# A nanobody against a BON domain-containing protein

A surface that mixes charged side chains, hydrophobic ones and exposed backbone is an awkward thing to bind. Covering its greasy parts releases water, but any polar group buried along the way needs a new partner. That is the problem at this site, largely made of β-strands, on a BON domain-containing protein from Rhodocyclales. Nothing here has been assayed: the structures and the effects on binding all come from a model.

The target sequence: MEQVSQNPMDLPAAEAAKLVKRLVPAVDKDGKPTGKDEEVAVKAAEVFANRVRGDVLTVVTIDGQKLTGRVPPAKAEK

The starting nanobody: QVQLVESGGGSVQAGGSLRLSCAASGSTLSNYINAWFRQAPGKGREGVAVIDGRTNYTDAVKGRFTISQDNAKNTLYLQMNSLKPEDTAMYYCAAAPEDDLGGYYYSDSDLFYWGQGTQVTVSS

Residues are numbered sequentially along each chain, not by an antibody scheme. Each round makes a swap in the parent sequence, meaning the best design so far, and is judged against it.

## CDR3 near the target's K66

Round 1 tries S109T in CDR3, where the serine only grazes the target's G64. Predicted affinity turns out about the same, so the parent sequence stays. The threonine brushes target Q65 instead, and its extra methyl seems to find little to do.

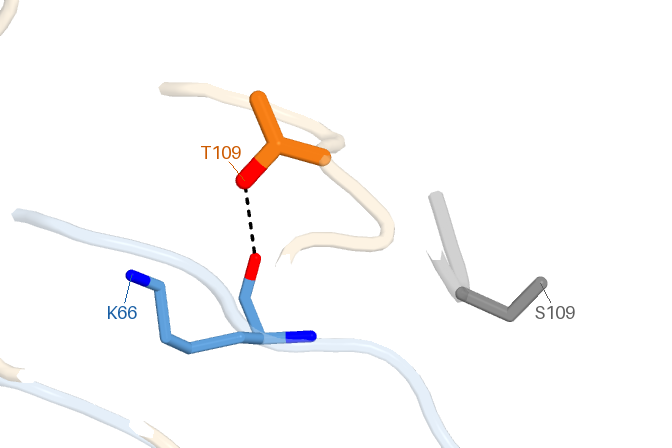
S109T near target K66, with the old binder laid onto the new pose: the old side chain is gray, the new one orange and the target's residues blue. In every panel, a dashed line is a polar contact in that particular model; a bond that most other predictions lack is treated as absent in the text.

Round 2 makes P97G at a CDR3 proline whose backbone hydrogen-bonds to target K66. Modelled engagement improves, and G97 is carried forward. The bond survives, while in CDR1 the backbone of S30 reaches target R51 and I33 meets target N50. Removing proline's rigid ring may let the binder settle more comfortably.

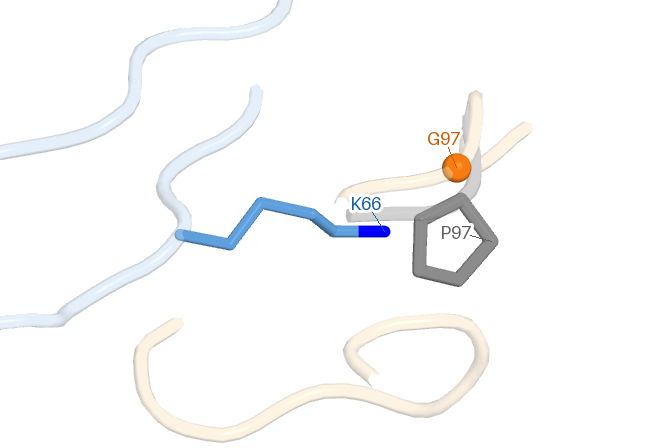
P97G beside the target's K66.

## CDR1, CDR2 and the strand edge

Round 3 tests G53S in CDR2, where the glycine has no lasting contact with the target. Predicted binding improves, and S53 joins the parent sequence. The serine rests against target M9, and the binder's Y106 picks up target L23. The new S30 bond goes, as do contacts from R54 to target N7 and from N56 to target P8. Serine may steady the turn, though this mixed ledger does not settle the cause.

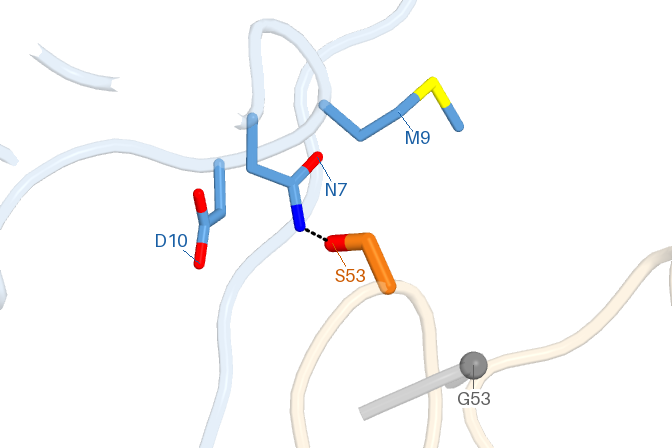
G53S with target N7, M9 and D10.

Round 4 returns to S109T, with the serine now grazing target K66. Computed affinity again comes out level, and the swap is left behind. The threonine makes no consistent contact.

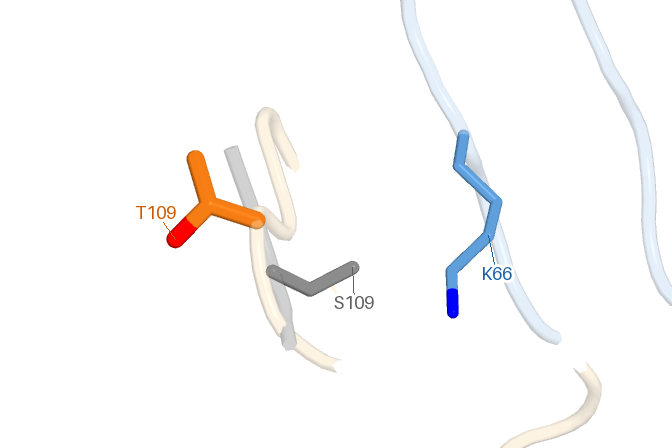
S109T near the target's K66.

Round 5 brings Y32V to CDR1, where the tyrosine's backbone hydrogen-bonds to target R51. Modelled engagement falls, so Y32 stays. Valine keeps only a faint touch on R51, and the binder's I33 loses target T58. Valine has the same backbone atoms, so the tyrosine side chain probably helps hold them in position.

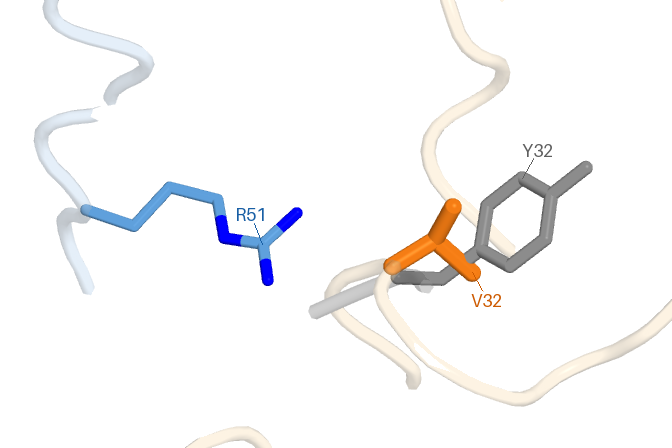
Y32V beside target R51.

Round 6 tries S53Q on the serine lying against target M9. Predicted binding is essentially unaffected, and serine remains. Glutamine reaches target P8 as well as M9, and the binder's S30 regains its bond to target R51, but the added contacts bring no evident benefit.

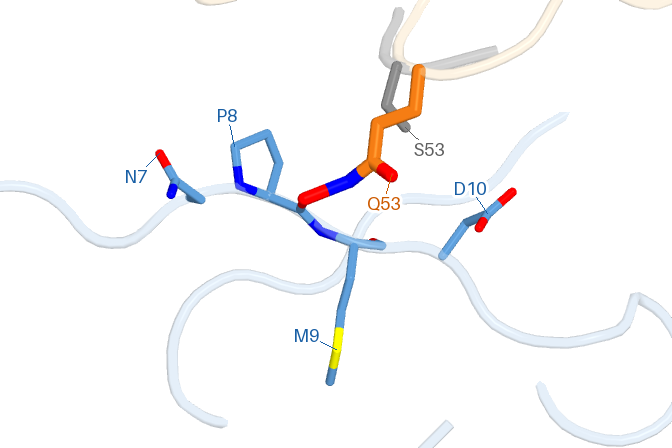
S53Q with the target's N7, P8, M9 and D10.

## Facing the target's K66 and R51

Round 7 makes F112V in CDR3, where the ring lies across target G64, Q65 and K66. Predicted affinity turns out far lower, and the swap is dropped. Valine reaches only K66. The binder's L111 trades its backbone bond to that lysine for side-chain contact, and Y106 loses target L23. Valine apparently gives up the ring's coverage and offers little in exchange.

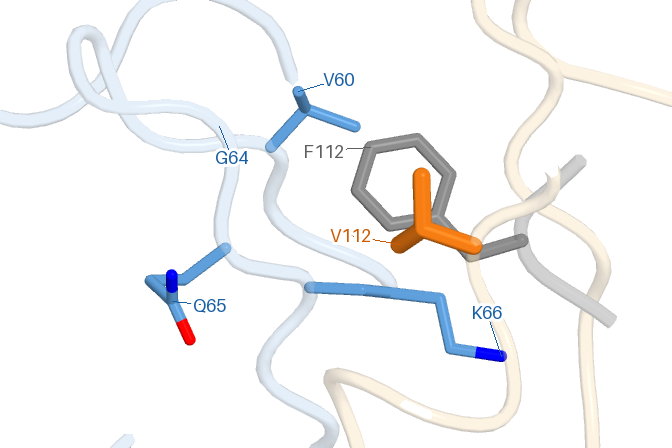
F112V with target V60, G64, Q65 and K66.

Round 8 tests D52W at a CDR2 aspartate that forms a salt bridge with target R51. Modelled engagement drops sharply, so D52 stays. Tryptophan spreads over target A49, N50, R51, T58 and V60, yet the salt bridge is gone, and the binder's N31, Y32 and I33 all lose their hold on R51. The aspartate likely positions that arginine for CDR1, a job that a bulky neutral ring would do poorly.

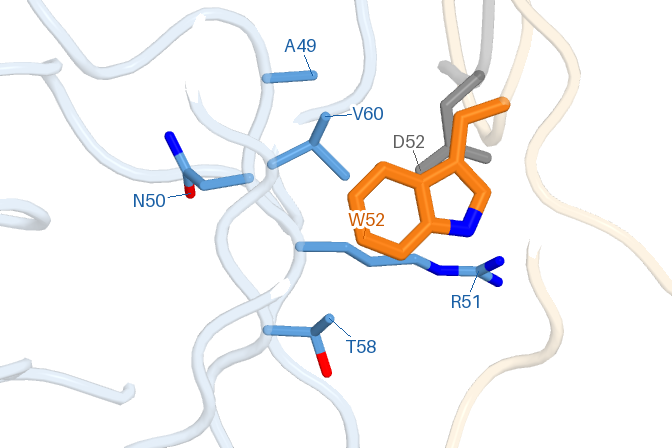
D52W among the target's A49, N50, R51, T58 and V60.

Round 9 tries F112D, again replacing the ring over target G64, Q65 and K66. Here predicted binding improves, and D112 enters the parent sequence. The aspartate forms a salt bridge with K66. Elsewhere in CDR3, L101 meets target T68 and G69, and the backbone of G102 bonds to target R70. In exchange, F37 loses target V60, while A96's contact and L111's backbone bond with K66 go. Valine and aspartate both shrink the side chain, so the opposite outcomes suggest that pairing with the lysine is what repays the loss of the ring.

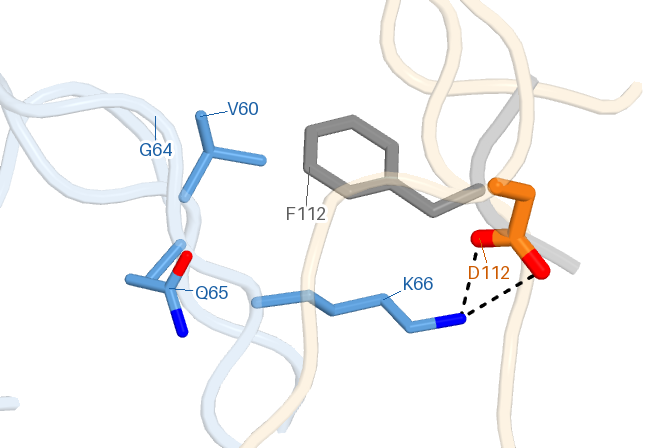
F112D with target V60, G64, Q65 and K66.

## The middle of CDR3

Round 10 makes Y106G, removing a tyrosine that sits against target V20, K21, L23 and E39. Computed affinity comes out lower, and Y106 is retained. The glycine forms a backbone-to-backbone bond with target T68, and Y105 meets target G69. However, L101 loses target G69 and R70, and G102 loses its bond to R70. The ring probably both covers its own patch and braces the loop.

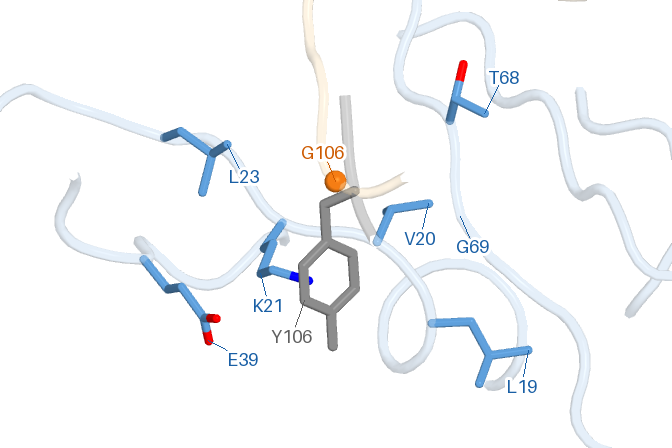
Y106G with the target's L19, V20, K21, L23, E39, T68 and G69.

## Along CDR2

Round 11 tests V50I, where the valine contacts target F48 and A49. Modelled engagement is comparable, so valine stays. Isoleucine keeps these neighbours and adds target V60. There seems to be room for the extra carbon, but little reward.

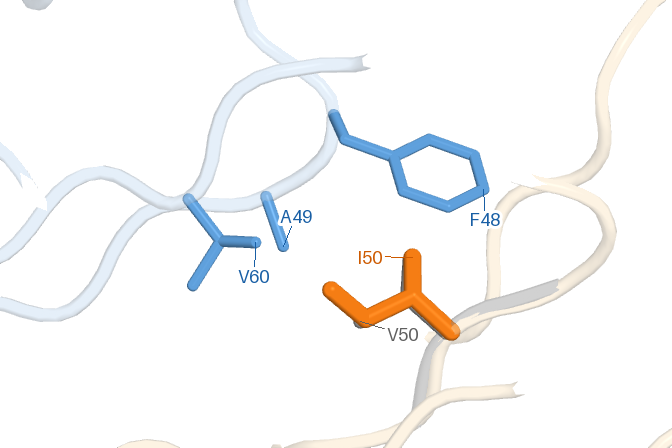
V50I against target F48, A49 and V60.

Round 12 tries R54Q at an arginine salt-bridged to target D10. Predicted binding hardly moves, and the parent sequence stands. Glutamine only skims D10. Unlike the pair at R51, this one appears dispensable, perhaps because it involves a loop where water competes for both charges.

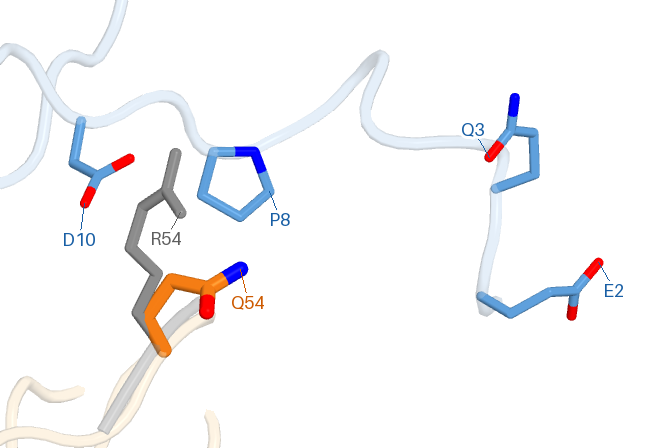
R54Q near the target's E2, Q3, P8 and D10.

Round 13 revisits S53Q, with the serine now only brushing target M9 and D10. Predicted affinity turns out much the same, and S53 remains. Glutamine makes similarly slight contact with target N7 and P8, which suggests that this stretch offers it no firm hold.

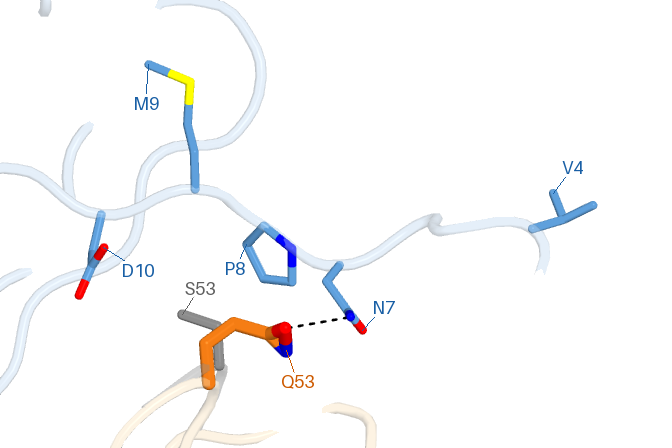
S53Q near target V4, N7, P8, M9 and D10.

## Around the target's Q65, V60 and F48

Round 14 makes D110E in CDR3, where the aspartate lightly touches target G64, Q65 and K66. Modelled engagement stays level, and the swap is not kept. Glutamate has the same faint contacts, so a longer acid apparently finds no better partner.

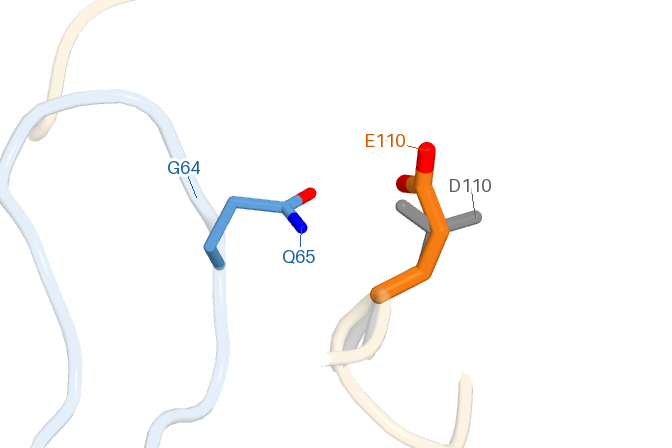
D110E beside the target's G64 and Q65.

Round 15 tests D108L. This CDR3 aspartate nestles against target R22, L23 and L67, hydrogen-bonding to the backbone of L23 and to Q65. Predicted binding suffers, so D108 stays. Leucine has the same neighbours but cannot make those bonds. The binder's S109 also loses its backbone bond to Q65, and Y106 loses L23, although R54 gains a bond to the backbone of target M9. Despite the surrounding leucines, this spot seems to need a hydrogen-bond acceptor.

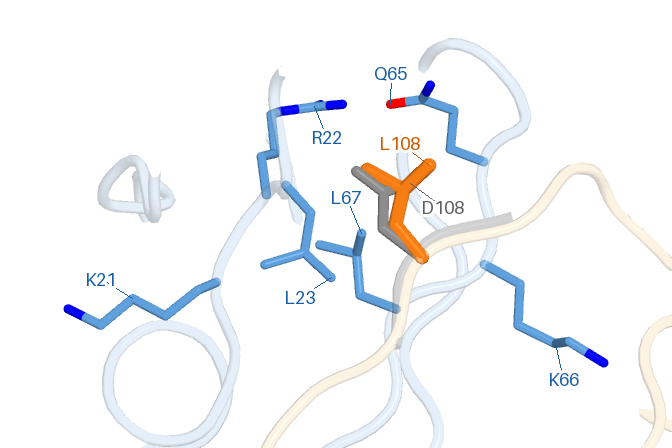
D108L among target K21, R22, L23, Q65, K66 and L67.

Round 16 tries A96M at the base of CDR3, where the alanine just reaches target V60 and K66. Computed affinity is lower, and alanine is kept. Methionine presses against both residues, but framework W114 loses target G64. The longer side chain may wedge the surfaces apart.

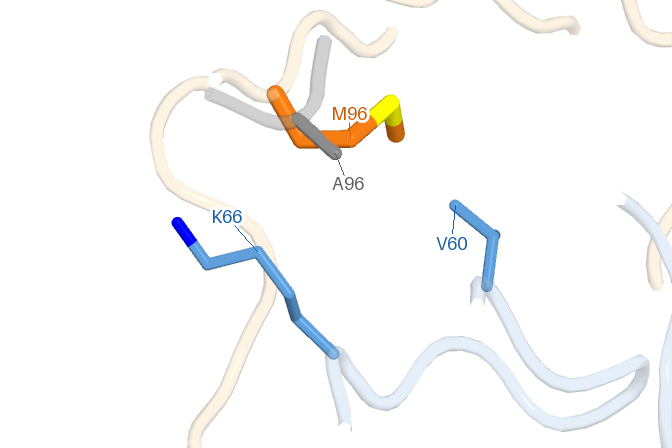
A96M with the target's V60 and K66.

Round 17 makes N56S in CDR2, where the asparagine lies against target F48 and hydrogen-bonds to its backbone. Modelled engagement is about equal, leaving the parent sequence as it is. Serine only brushes F48, so the bond seems to contribute little.

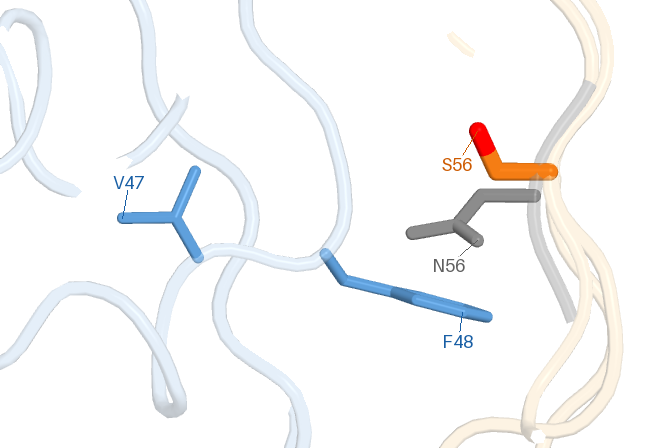
N56S near target V47 and F48.

## What this target wants

The best design overall carries G53S+P97G+F112D and is predicted to bind far better than the start, with a confidently modelled interface.

Its sequence: QVQLVESGGGSVQAGGSLRLSCAASGSTLSNYINAWFRQAPGKGREGVAVIDSRTNYTDAVKGRFTISQDNAKNTLYLQMNSLKPEDTAMYYCAAAGEDDLGGYYYSDSDLDYWGQGTQVTVSS

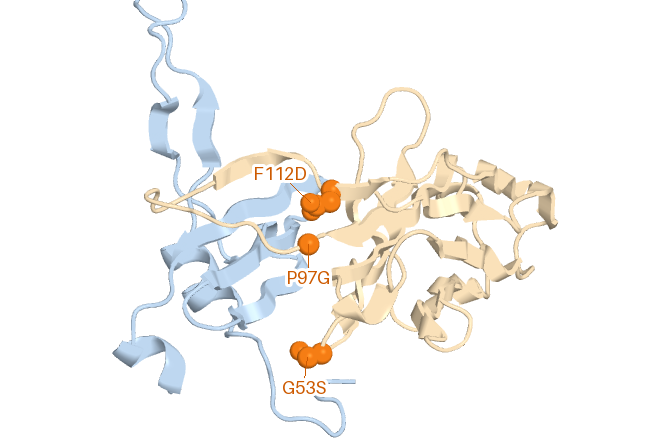
The whole final complex, with the target pale blue, the binder pale orange and the side chains that differ from the start as orange spheres.

The predictions favor well-placed acids on the binder. D52 pairs with target R51, which the backbones of N31 and Y32 also hold. D112 pairs with target K66, and D108 accepts hydrogen bonds from target L23 and Q65. The binder's E98 and D99 add salt bridges, and S107 and S109 pair backbone to backbone with the target's K66–T68 strand, though none of these interactions is tested directly.

Around those anchors, the model favors tyrosine at binder position 106 to cover the patch around target V20 and L23, tyrosine over valine at 32, glycine over proline at 97, serine or glutamine at 53, and a small residue at 96. Positions 50, 54, 56, 109 and 110 tolerate the modest swaps tried.

The predictions argue against hydrophobic replacements for D52 or D108, stripping the ring from 106, crowding 96, and shrinking 112 without giving the target's lysine a partner. Here, extra contact area is a poor substitute for suitable chemistry.